Our starting design was a 64-residue minibinder with three helices, lying across the strands and neighboring loops of a leucine-rich repeat protein from Neisseriaceae. Its first helix ran along that surface, with the other helices and the loops touching around it. The structures and binding effects I'll describe were all computed, so take them as plausible estimates rather than measurements.

Here is the target: METYFYNKNINLIEVQPAFIRTAMRQAKRYRCGIRILSRPTVAINPTPAPKHAVVDFADLAAYPELPHLQIEHDLESPEFINTDALYRFEQLETLVIEQPIDIDLSQLLALKDLRMDYNKKIRNIGQCTRLERLYLWSYKGKDLTEFQNLTRLKDLLLVRPSVCTLNGIENLTALETIDISYARSLNDISALHRLQAIHQVRNIGLPEKFHDEGFEQK

And here is the starting binder: MPKITKRQARLMDKYEHASSYGEDPEYYAQLLEEELKKYGLTLDEFIEYFYENEPQIDDEEIWK

Trial 1 made two mutations in the binder, E34K in helix 2 and I47L in helix 3. Neither original residue had a steady hold on the target. The predicted consequence: strengthened binding, so both were kept. The new residues made no lasting contact either, but the binder's P55, Q56 and I57 settled against the target's R160 and R184, while salt bridges to its R160 and K140 disappeared. The contacts offered no clear explanation for the gain.

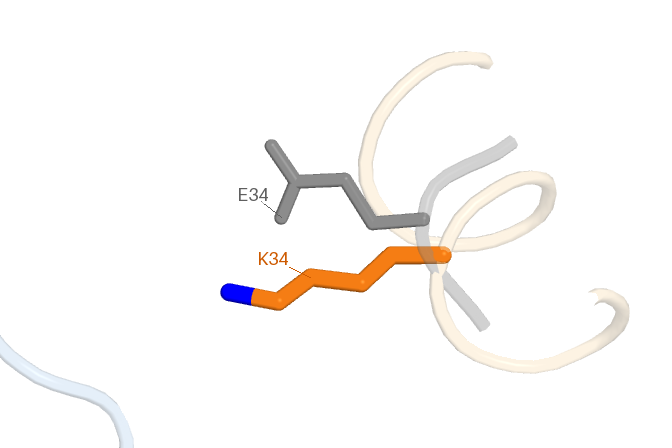
E34K, with the old side chain gray and the new one orange; target residues, blue in other close-ups, are too distant to be drawn. In every panel, a dashed line is a polar contact in that particular model; some don't hold up in repeat predictions, and the text doesn't count them.

Trial 2 combined T5S, H17F and E23D. T5 sat in a loop without a partner, H17 in helix 1 touched the target's L157, and loop residue E23 met its N7, I10 and R35, near its negatively charged E14. Think of this set as a predicted upgrade to binding, and it was carried forward. The binder shifted, D23 paired with the target's R115, and F17 lay against its W137, V159, S181 and Y182. Phenylalanine probably suited that largely nonpolar patch better than histidine, although it was not tested alone.

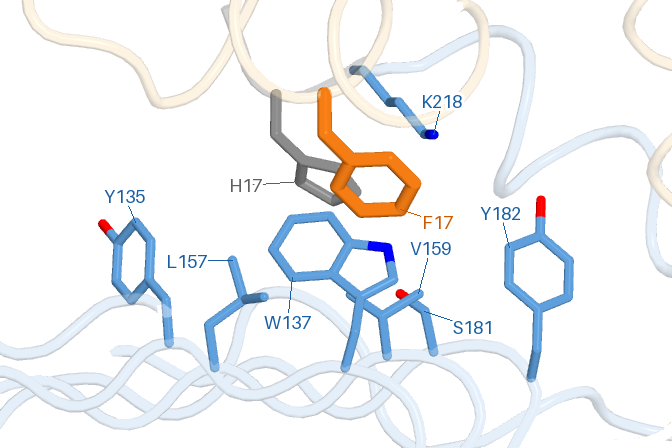
H17F among the target's W137, L157, V159, S181 and Y182.

Trial 3 tried E48I and I62V. E48 in helix 3 grazed the target's F210, and I62, in the tail loop, made a backbone hydrogen bond to its H73. What was modeled here appeared to impair binding severely, and the pair was dropped. The binder could no longer be placed reliably, leaving no contacts to explain why.

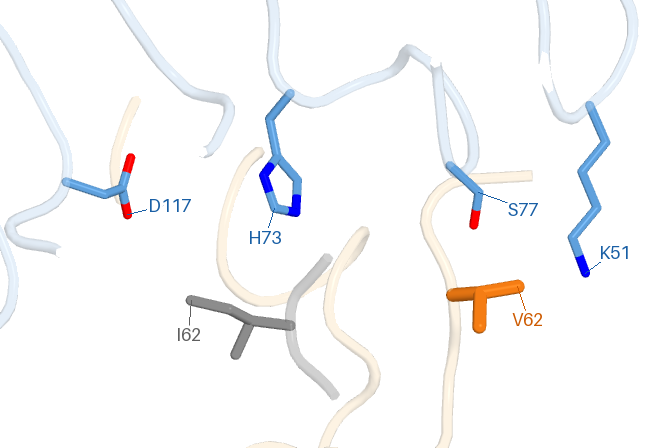
I62V, laid onto the earlier design's pose, near the target's K51, H73, S77 and D117.

Trial 4 brought D23P, Y27E, L31K and W63Y. D23 had paired with the target's R115, Y27 and L31 in helix 2 had leaned on its R39, and W63 in the tail had covered a patch around its P100. The computed consequence: greatly weakened binding, so none was kept. No trustworthy arrangement emerged. Proline may have strained the loop, or lysine repelled the target's R39, but the causes could not be separated.

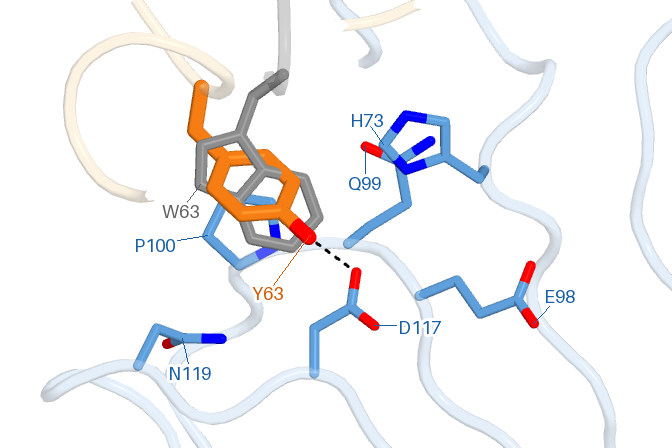
W63Y beside the target's H73, E98, Q99, P100 and D117.

Trial 5 was a single mutation in helix 1, D13M. At this stage the aspartate formed a salt bridge with the target's R160. Think of D13M as an upgrade to modeled binding; it joined the best design so far. Methionine rested on the target's W137 and Y182, and the binder's F50 also reached that tyrosine. Covering aromatic rings with a flexible, nonpolar chain was apparently worth more than the charge pair.

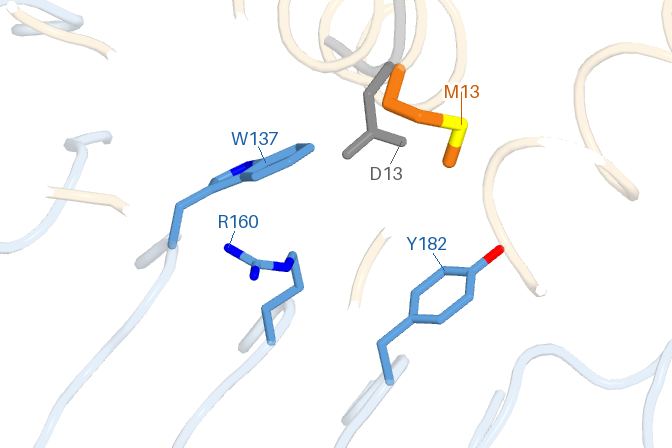
D13M with the target's W137, R160 and Y182.

Trial 6 combined K3N, R10Y, G22S and N53I. Of the old residues, only R10 in helix 1 steadily engaged the target, meeting its H73, D117 and S138 but lying close to its positive R160. This combination appeared in the model to enhance binding, and all four mutations stayed. Y10 hydrogen-bonded to the target's D117 and lay against its W137 and R160, while the binder's D24 gained a salt bridge to the target's R35. Tyrosine plausibly kept a polar link while relieving repulsion, though the credit belonged to the group.

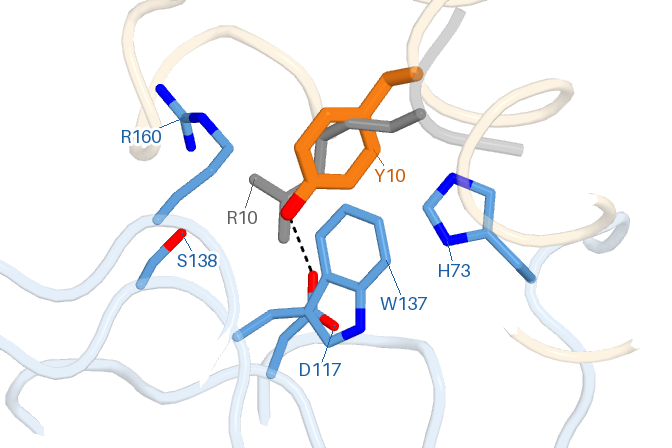
R10Y among the target's H73, D117, W137, S138 and R160.

Trial 7 shortened an acid in helix 3 with E54D. The glutamate had paired with the target's R160 and R184 and touched its Y182. The predicted consequence: preserved binding, and E54 stayed. Aspartate lost the tyrosine contact but held both salt bridges, suggesting that side-chain length mattered little here.

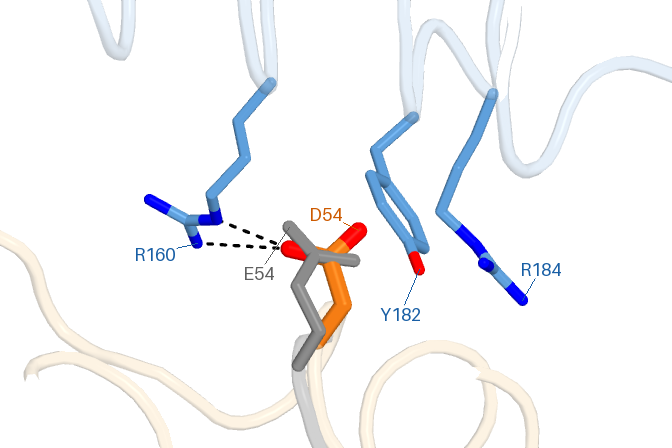
E54D beside the target's R160, Y182 and R184.

Trial 8 changed three loop residues through S22D, D23F and D59T. S22 had brushed the target's R115, D23 had paired with it, and D59 had engaged its S138, K140 and R160. Think of these as neutral for predicted binding; they were not adopted. D22 found the target's R35, F23 spread over its I10, H68, T94 and R115, and T59 kept only glancing contacts. The gains may simply have offset the lost salt bridges.

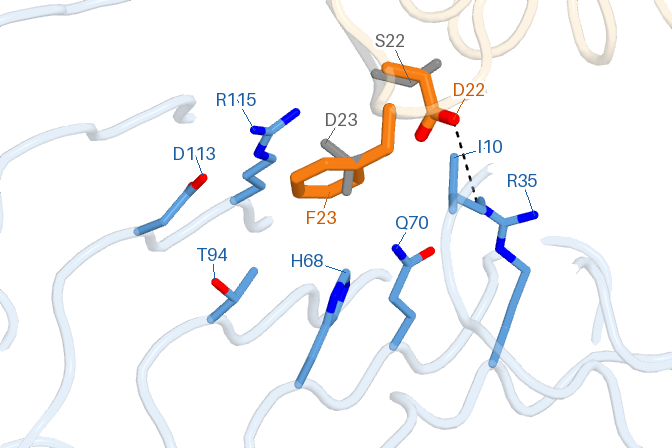
D23F and S22D near the target's I10, R35, H68, T94 and R115.

Trial 9 took W63Y by itself. The tryptophan had rested on the target's H73, E98, Q99, P100 and D117. Modeled alone, the mutation appeared to leave binding about the same, so W63 remained. Tyrosine covered less of that patch but added a hydrogen bond to the target's D117. Either ring seemed adequate, making this mutation an unlikely sole cause of the loss in trial 4.

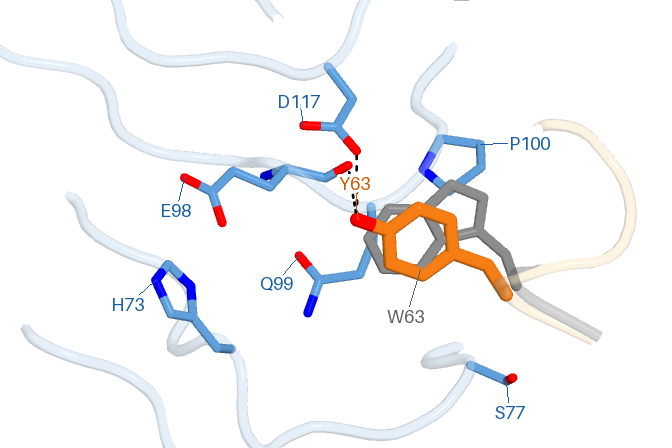
W63Y with the target's H73, S77, E98, Q99, P100 and D117.

Trial 10 replaced two tyrosines with Y28I and Y51I. Y28 in helix 2 had hydrogen-bonded to the target's Q70 and E72, and Y51 in helix 3 had lain against its Y182 and R184. The computed consequence: much weaker binding, and both tyrosines were retained. I28 had no stable contact, while I51 kept the backbone bond to the target's R184 and still touched its Y182. Isoleucine lacks tyrosine's reach and hydroxyl, so I suspect position 28, though either mutation could have contributed.

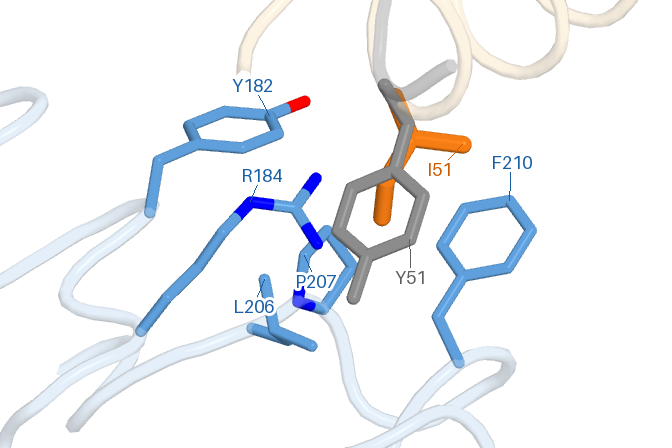
Y51I near the target's Y182, R184, L206, P207 and F210.

Trial 11 returned to helix 1 with M13L, where methionine lay on the target's W137 and Y182. Think of it as a neutral mutation for expected binding, with M13 staying in place. Leucine touched the same rings, which suggested that the site favored nonpolar bulk more than methionine in particular.

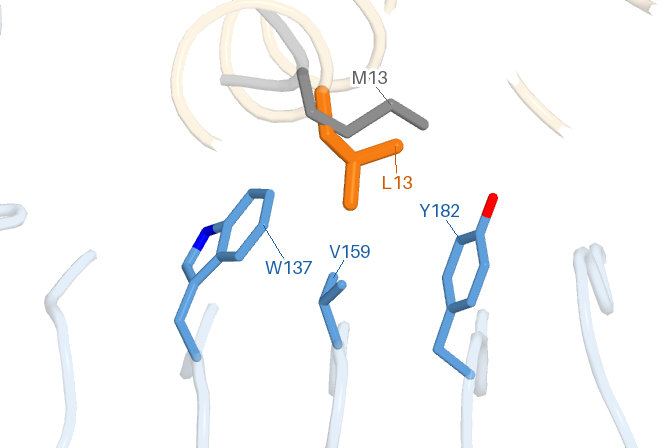
M13L beside the target's W137, V159 and Y182.

Trial 12 paired Y10T with F17K in the same helix. Both rings had touched the target's W137, with Y10 also bonding to its D117 and F17 covering the patch around its V159. What was modeled this time appeared to impair binding sharply, and it was discarded. T10 lost steady contact altogether. K17 still reached the target's W137 and V159 and even formed a salt bridge with its D179, but that apparently could not make up for losing two aromatic surfaces.

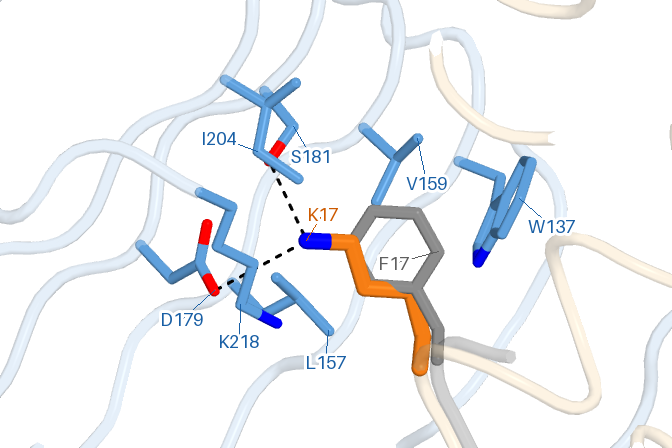
F17K among the target's W137, L157, V159, D179 and S181.

Trial 13 tested K14M, also in helix 1. The lysine had lain along the target's H73 and W137 and formed salt bridges with its E98 and D117. The predicted consequence: weakened binding, so lysine stayed. Methionine preserved the packing but neither salt bridge. Since the two side chains are similar in shape, the positive charge was probably what counted.

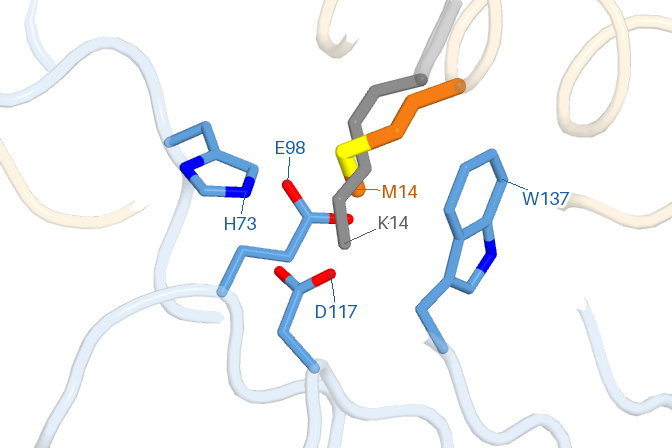
K14M with the target's H73, E98, D117 and W137.

Trial 14 combined D24L and Y28T. Loop residue D24 had touched the target's I10 and paired with its R35, close to its acidic E14, while Y28 had bonded to its Q70 and E72. Think of this pair as a large downgrade to predicted binding; it was left behind. L24 rested on the target's N9 and I10 without the salt bridge, and T28 found no lasting partner. Shortening residue 28 had again accompanied a steep loss, which was suggestive, although it was never changed alone.

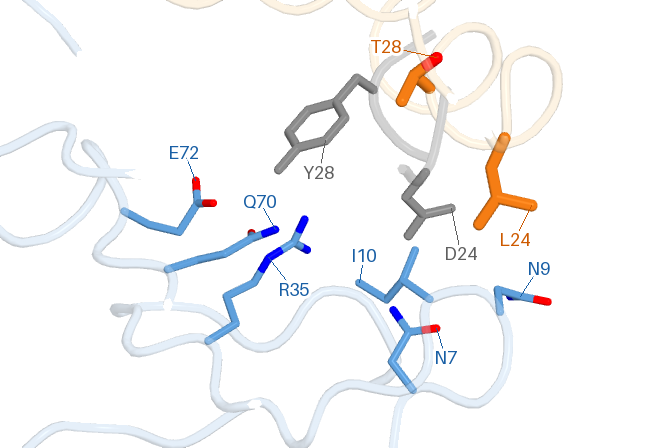
D24L and Y28T near the target's N9, I10, R35, Q70 and E72.

Trial 15 restored three starting residues through M13D, F17H and I53N, and added E54D. M13 and F17 had shared the target's W137 and Y182, I53 had no regular partner, and E54 had bridged the target's R160 and R184. The modeled variant appeared to bind far more weakly and was set aside. D13 returned to the target's R160, H17 touched only its W137 and V159, and D54 held only its R184. Thinner nonpolar cover was the likely cost, consistent with trial 5.

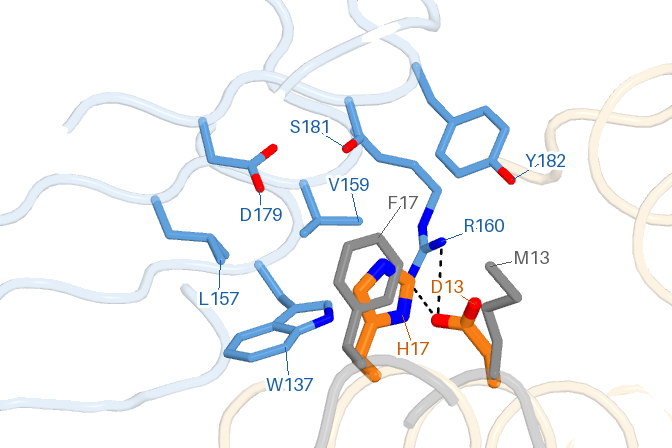
F17H and M13D among the target's W137, L157, V159, R160 and Y182.

Trial 16 made L11I, D23E and E54D. L11 in helix 1 had touched the target's H73, D23 had paired with its R115, and E54 with its R160 and R184. The computed consequence: essentially preserved binding, leaving the best design so far unchanged. Each replacement kept those partners. The longer E23 also reached the target's I10, H68 and Q70, but approached its negative D113, which perhaps canceled any benefit.

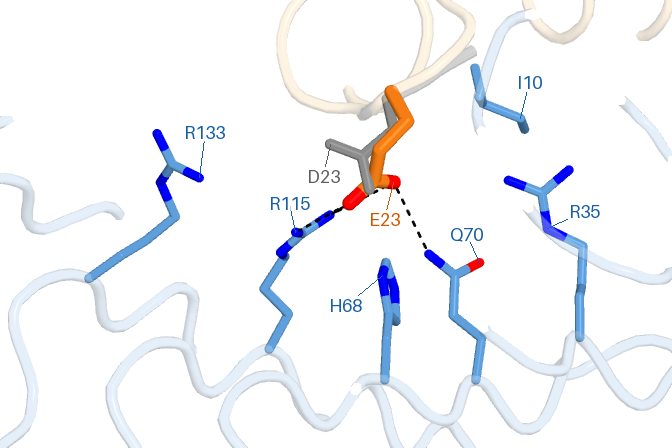
D23E beside the target's I10, H68, Q70 and R115.

The best design overall was therefore the one from trial 6, carrying K3N, T5S, R10Y, D13M, H17F, G22S, E23D, E34K, I47L and N53I. It was predicted to bind far better than the starting design, with a confidently modeled interface.

Here is its sequence: MPNISKRQAYLMMKYEFASSYSDDPEYYAQLLEKELKKYGLTLDEFLEYFYEIEPQIDDEEIWK

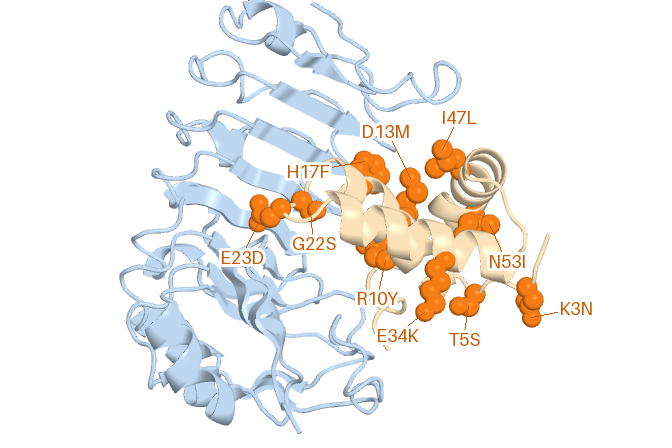
The whole final complex, with the target pale blue, the binder pale orange and the side chains that differ from the start as orange spheres.

So what did this target want from a binder? The predictions favored a first helix that covered the target's W137 and Y182, with tyrosine at binder position 10, methionine or leucine at 13, and phenylalanine at 17. Beside them, they favored lysine at 14, facing the target's E98 and D117. The evidence was cleanest at 13 and 14, which were mutated singly.

Around that core, they favored keeping the binder's Y28 against the target's Q70 and E72, and probably the binder's D24 and Y51 too. Binder position 54 accepted either acid opposite the target's R160 and R184, position 63 took tryptophan or tyrosine, and position 23 allowed some variety. They argued against small polar or charged replacements in the nonpolar core, against removing the charge at 14, and, more tentatively, against shortening the side chain at 28.